# Mutating a minibinder against rat testis-expressed protein 101

The binder covers two stretches of strand on rat testis-expressed protein 101, one within the chain and one near its C-terminus, along with neighbouring loops. The 65-residue starting design pairs a strand with each stretch and rests its two helices against them.

Target: IYCEVSRTLSLEDNPSGTFNWTSKAEKCNPGEFCQETVLLIKAEGTKTAILASKSCVPQGAETMTFVQYTAPPGLVAISYSNYCNDSLCNNRNNLASILQAPEPTATSNMSGARHCPTCLALEPCSSAPSMPCANGTTQCYHGKIELSGGGMDSVVHVKGCTTAIGCRLMAKMESVGPMTVKETCSYQSFLHPRMAEIG

Starting design: GKKRIILFVLSDDDEEEEDKKILEEFKKRVLESDDGGSQETALKIALDLAEENGKGVLFQYIEEN

This is the structural model for those sequences.
């Protein structure tokens, strides 16, 4: 089969309205799947980091996965990943419908007492202006997200207000599609998850 | 196509009973929803419960073909 192939690493002001995947077709090895994966990290008052990948992959199953790693307000991380087994099936060309997170209805209370340094960058932060945090955030996050695989070898540096607790902007997930994820922070979390599943 | 809707609640060890109630309410609201738990509806329910209870959450929606 043929798959679209692309890699994108960018900081965008408004990804839902203007960002499009570029594409080209490449012939895959026999038995390979197509994949399309995007990770979005949004910091309020700054840009959004977009890490997007399309490729052939040696193994897969016809599976679509959406993940919301952290909830607003503050820092938000979201991913979409899809594996498929028909030529050019990884042909999504915009992100608006995939990554539009519901906005909370709470009015921002940015005059609150807590402030956090804020930065979203593809290189170590050279500055991190202090920004007021919205009501409902629990801490200042300071960390980095390293991604490798799916044609990516990238680092995102992140600081800001968050509802995440501890070093869990990516919720301790070890992969996003074909990308391996390593999250490193300056502090530890002692929380652990409890889950429910439907389906 | 089979779908899986998964919610994790992130909390301290001493909040087990509270977390279980949140997770049971999540399942109830999703199963009672008008659209049978679409990704958008299930995500909104998860985010509403996170806000109502002051909890961090991880939400996953997986669709297999």
């Amino acid at each position: 089969i043929y798959c679209e192939v692309s890699r994108t690493l960018s900081l965008e002001d408004n990804p839902s309205g203007t960002f499009n995947w570029t594409s080209k077709a490449e012939k895959c090895n026999p038995g390979e799947f197509c994949q399309e994966t995007v990770l979005l990290i949004k910091a309020e008052g700054t840009k959004t980091a977009i890490l997007a990948s399309k490729s052939c992959v040696p193994q897969g199953a016809e599976t679509m996965t959406f993940v919301q790693y952290t909830a607003p307000p503050g820092l938000v991380a979201i991913s979409y990943s899809n594996y498929c087994n028909d030529s050019l099936c990884n042909n999504r060309n915009n992100l608006a419908s995939i990554l539009q997170a519901p906005e909370p209805t709470a009015t921002s209370n940015m005059s609150g007492a807590r402030h956090c340094p804020t930065c979203l960058a593809l290189e170590p932060c050279s500055s991190a202006p202090s920004m007021p945090c919205a009501n409902g955030t629990t801490q200042c996050y300071h960390g980095k997200i390293e991604l490798s695989g799916g044609g990516m070898d990238s680092v995102v540096h992140v600081k800001g207000c968050t509802t995440a607790i501890g070093c869990r902007l990516m919720a301790k997930m070890e992969s996003v599609g074909p990308m391996t994820v390593k999250e490193t922070c300056s502090y530890q979390s002692f929380l652990h998850p409890r889950m429910a599943e439907i389906g | 196509g089979k779908k899986r809707i998964i919610l994790f609640v992130l909390s301290d060890d001493d909040e087990e009973e509270e977390d279980k109630k949140i997770l049971e309410e999540f399942k109830k609201r999703v199963l009672e929803s008008d659209d049978g738990g679409s990704q958008e509806t299930a995500l909104k329910i998860a985010l509403d419960l996170a806000e109502e209870n002051g909890k961090g959450v991880l939400f996953q929606y997986i669709e297999e073909n």

All structures and outcomes here are computed, and none has been confirmed by experiment. Each design adds binder mutations to the running best, initially the starting design.

## Design 1: V9D

The V9D variant is predicted to bind far less strongly than the running best. V9, in strand 1, forms a backbone hydrogen bond with target R194; with aspartate, no reliable pose emerges. Aspartate is a poor strand former, which may undermine the pairing.

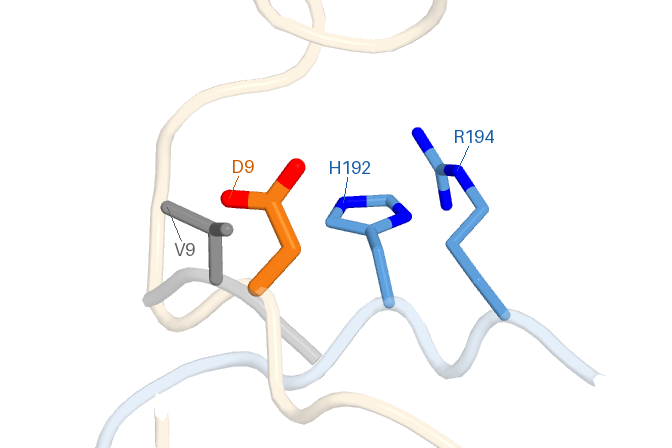
V9D near target H192 and R194, with the old side chain gray, the new one orange and target residues blue. In every panel, a dashed line is a polar contact in that particular model; the text counts only contacts that most of the models share.

## Design 2: L7Y and E16D

The computed binding call for L7Y with E16D is a large loss. L7 in strand 1 pairs with the backbone of target A196, and E16 in helix 1 lies against target R194. The mutant cannot be placed with confidence. Tyrosine's bulk or aspartate's shorter reach could be responsible.

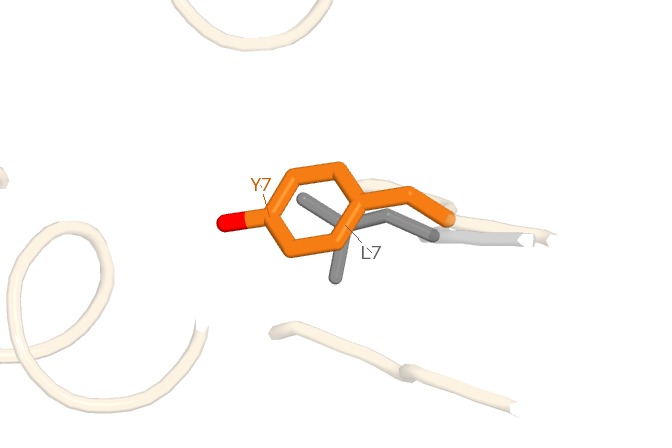
L7Y, with the old binder overlaid on the new pose.

## Design 3: V9E and E51G

V9E with E51G is classed as neutral for predicted affinity and is not kept. E9 retains the backbone bond to target R194. Position 51 in helix 2, previously without a lasting contact, now grazes target T105 to T107. Position 9 apparently can carry a negative charge, at least alongside E51G, perhaps because glutamate suits a strand better than aspartate.

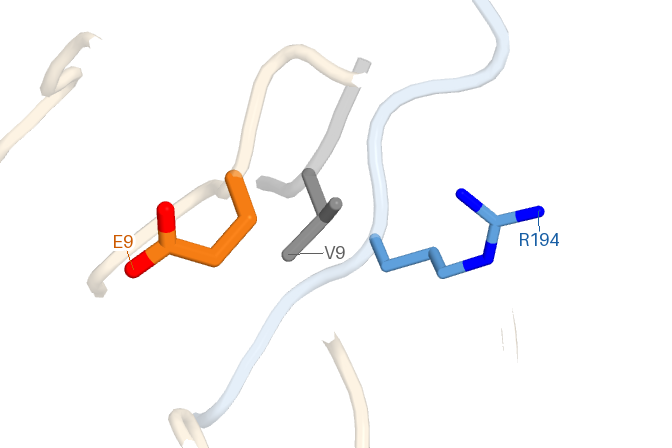
V9E beside target R194.

## Design 4: R4K and V30F

The R4K, V30F variant is expected to bind less strongly than the running best. Position 4 in strand 1 loses its salt bridge to target E197, position 30 in helix 1 leaves target I198, and the binder sits differently. Lysine may not reproduce arginine's geometry, or phenylalanine may crowd the helix.

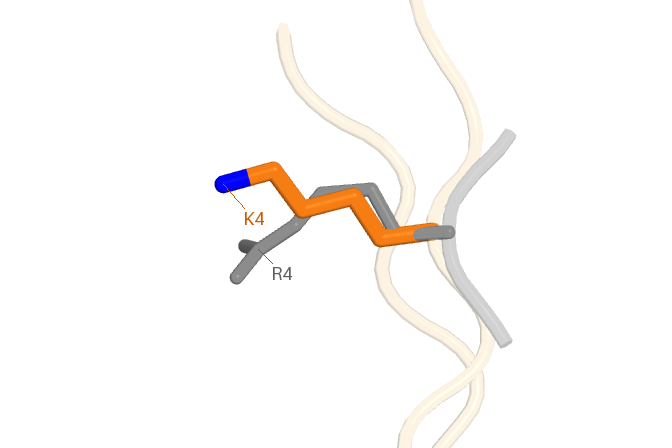
R4K, with the old binder superimposed on the new pose.

## Design 5: F8W and Q39F

The predicted call for F8W with Q39F is a large gain, and both carry forward. In strand 1, W8 keeps target P193 and M195 and also reaches K172. In helix 2, F39 exchanges glutamine's contact with target F66 for V67, Y69 and I98. Binder D12 also gains a salt bridge to target R168. Both rings plausibly bury more nonpolar surface, though their contributions cannot be separated.

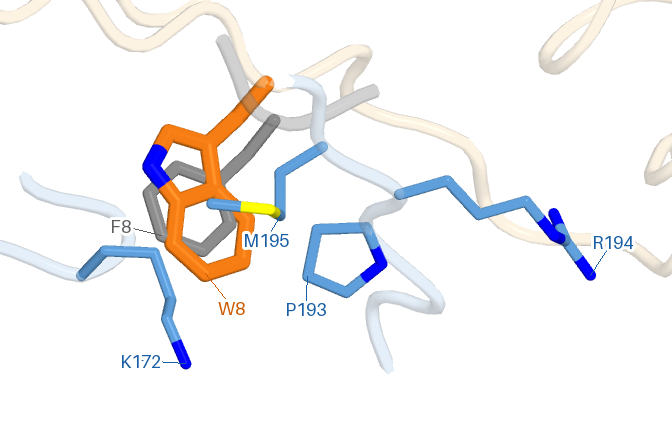
F8W among target K172, P193, R194 and M195.

## Design 6: D12P and G56D

D12P with G56D classifies as neutral in modelled affinity, leaving the running best unchanged. Both lie in loops. P12 gives up the salt bridge to target R168 and meets L191. G56 only skims target A71 to P73, whereas D56 contacts T70, hydrogen-bonds to T163 and takes over the R168 bridge. The pose shifts and binder F39 loses target V67 and Y69, so gains and losses may cancel.

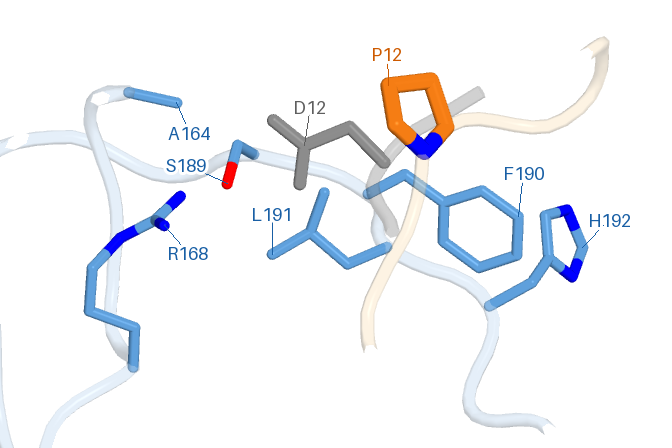
D12P with target A164, R168 and S189 to H192.

## Design 7: D12P and E51K

The D12P, E51K variant is predicted to bind slightly more strongly and becomes the running best. P12 again trades target R168 for L191, while K51 gives a previously unengaged helix position a contact with target A106. Binder L10 adds packing against target K172, L191 and P193. This may outweigh the lost salt bridge, but neither mutation is isolated.

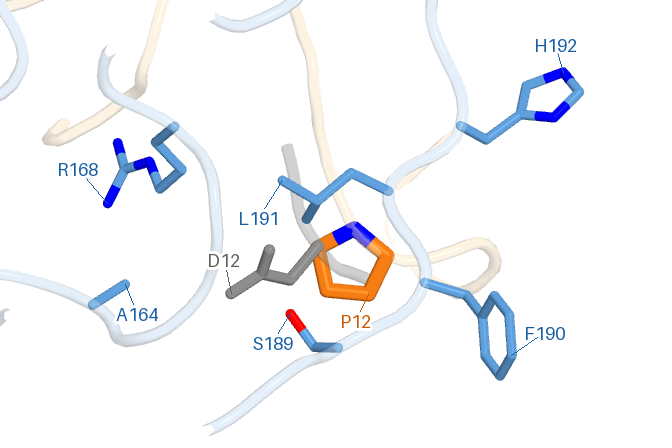
D12P near target A164, R168 and S189 to H192.

## Design 8: G56Q

The computed call for G56Q is a loss. G56 just brushes target R168; glutamine lies against P72 and R168 and hydrogen-bonds to the latter's backbone. However, binder W8 loses target K172, and binder L10 loses target L191 and P193. The new loop contacts seem to come at strand 1's expense.

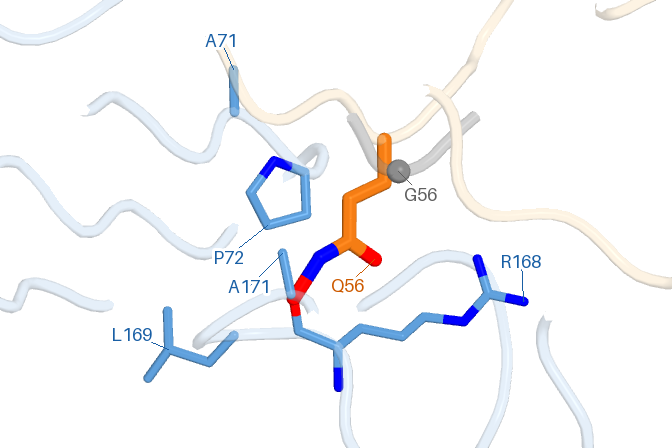
G56Q with target A71, P72, R168, L169 and A171.

## Design 9: W8L and V30F

W8L with V30F is classed as sharply reducing predicted affinity. L8 holds none of tryptophan's contacts with target K172, P193 and M195, F30 loses target I198, and the pose changes. Leucine may be too small for that patch, although V30F, common to two losing designs, is also suspect.

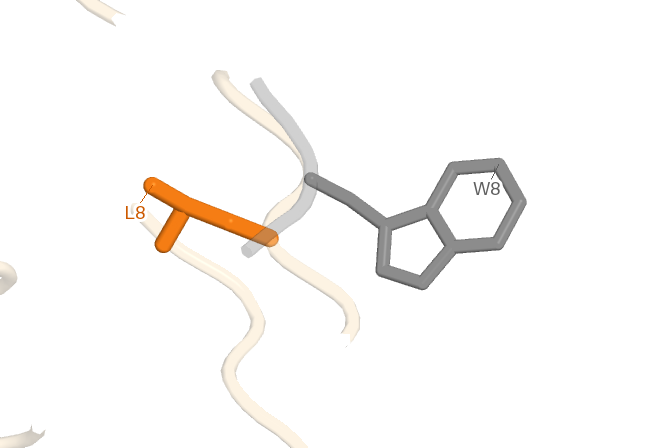
W8L, with the old binder laid over the new pose.

## Design 10: K3R and K51Y

The K3R, K51Y variant is modelled as binding far less strongly. In strand 1, either residue at position 3 only grazes target I198 and G199. Position 51 moves from target A106 to P102 and E103, the pose shifts, and binder W8 and L10 both lose target K172. Tyrosine may pull helix 2 out of place, but K3R could contribute.

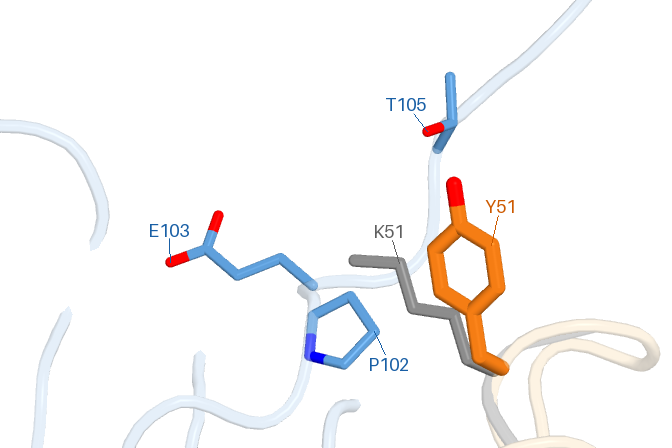
K51Y near target P102, E103 and T105, with the old binder overlaid on the new pose.

## Design 11: L31V and K55S

The predicted call for L31V with K55S is essentially no change, and neither is kept. Position 31 in helix 1 loses a faint contact with target I198. Loop position 55 skims target A71 and P73 instead of P73 and R168. Both look peripheral, and new hydrogen bonds from binder L10 and S11 to target R168 may offset lost strand 1 packing.

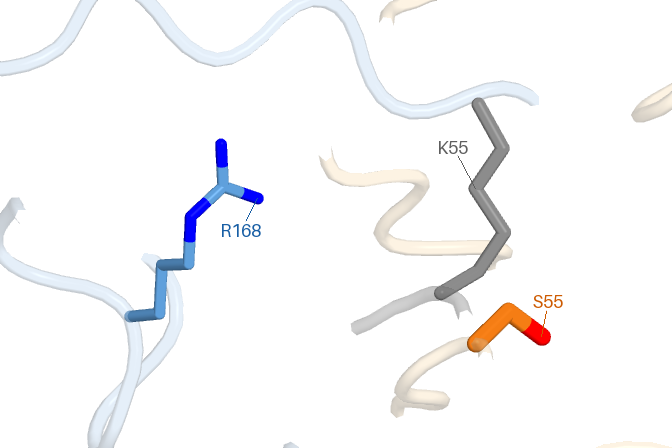
K55S beside target R168.

## Design 12: G56D

G56D alone classifies as enhancing predicted affinity and carries forward. A glancing contact with target R168 becomes a salt bridge. Unlike glutamine, aspartate complements the arginine's charge and leaves strand 1 packing intact, which probably explains the gain. Design 6 also contains P12 and D56 but has E51 rather than K51, so the benefit may depend on context.

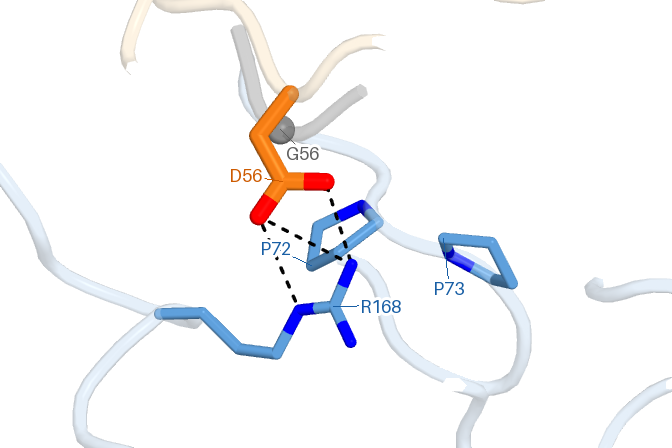
G56D with target P72, P73 and R168.

## Design 13: Q60E

The Q60E variant is expected to bind less strongly than the running best. Q60, in strand 2, rests on target F66 and hydrogen-bonds to Q68; E60 contacts V67 instead. Binder F59 also loses its backbone bond to target Y69. Removing the amide's hydrogen-bond donor may unsettle this strand pairing.

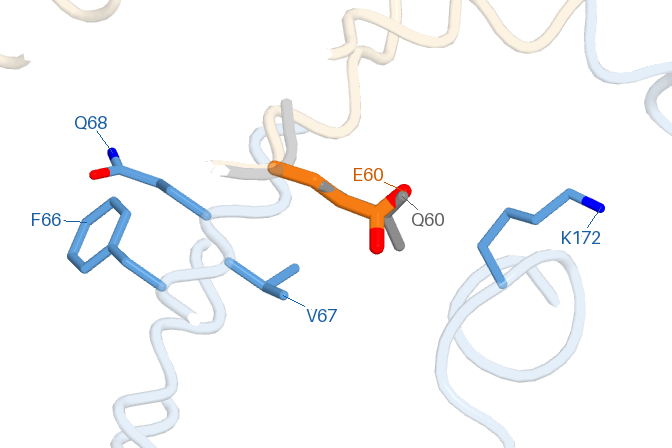
Q60E among target F66, V67, Q68 and K172.

## Design 14: D13L and E64Y

The computed call for D13L with E64Y is about even, so the running best stands. Loop residue 13 goes from brushing target H192 to packing against it, with a backbone hydrogen bond to R194. In strand 2, Y64 removes a negative charge near target E62 and lies against E62 and M64. These contacts look favorable and do not explain the flat result.

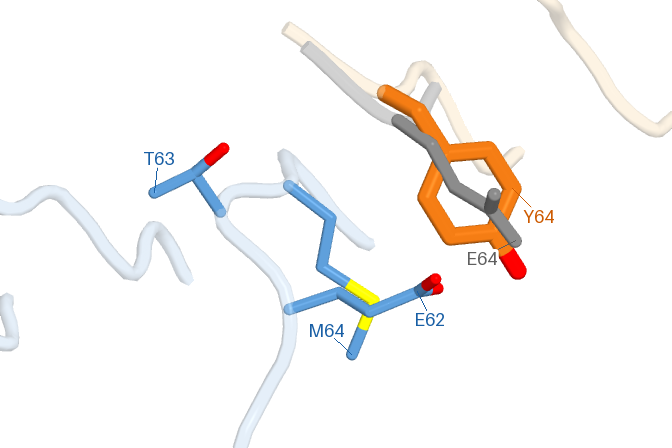
E64Y beside target E62, T63 and M64.

## Design 15: P12H and L23D

P12H with L23D is classed as reducing predicted affinity. H12 keeps proline's contact with target L191. In helix 1, L23 spans target R194, M195 and A196, while D23 retains only A196; binder D19 also loses its salt bridge to target R194. A charge in this nonpolar position is the likelier cause, though it is not tested alone.

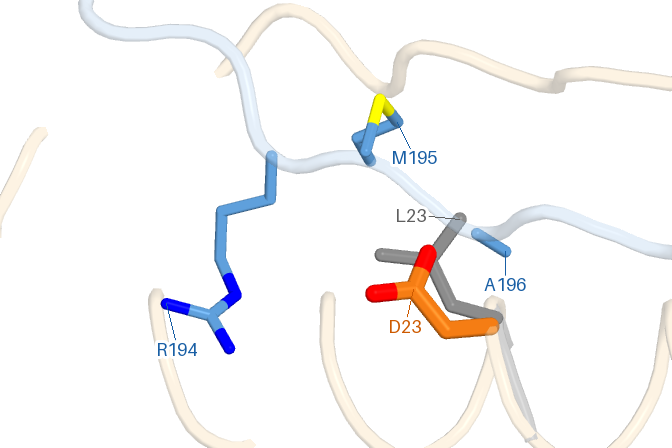
L23D with target R194, M195 and A196.

## The final design

Design 12 is the overall best, carrying F8W, D12P, Q39F, E51K and G56D. It is predicted to bind far better than the start, with a confidently modelled interface.

Final sequence: GKKRIILWVLSPDDEEEEDKKILEEFKKRVLESDDGGSFETALKIALDLAKENGKDVLFQYIEEN

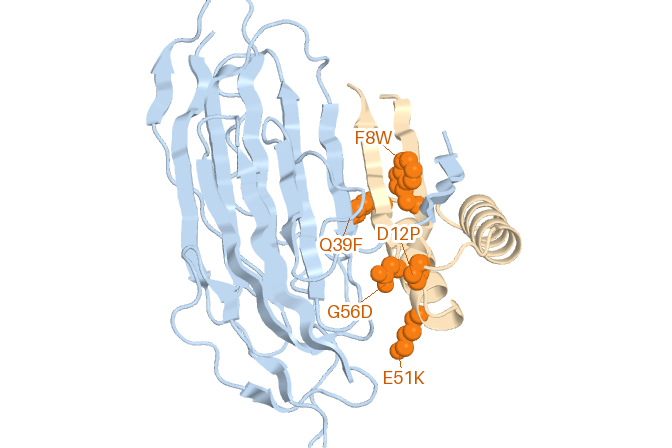
The whole final complex, with the target pale blue, the binder pale orange and side chains that differ from the start as orange spheres.

## What this target wants

The predictions favor two paired strands: binder strand 1 along target H192 to I198, and strand 2 along target T63 to Y69. Aromatic residues at binder positions 8 and 39 are favored together, facing target K172, P193 and M195 and target V67, respectively. Binder L10, L23, F26, V30, L43 and L47 supply further nonpolar packing.

Around these, the predictions favor complementary polar groups on the binder: arginine at 4 for target E197, aspartate at 19 for target R194, aspartate at 56 for target R168, and neutral glutamine at 60 for target Q68.

They disfavor V9D, G56Q and Q60E individually. L7Y, W8L, L23D, V30F and K51Y also warrant caution, although each loses only as part of a pair. Added local contacts are not enough for a predicted gain, particularly when strand packing or pairing suffers elsewhere.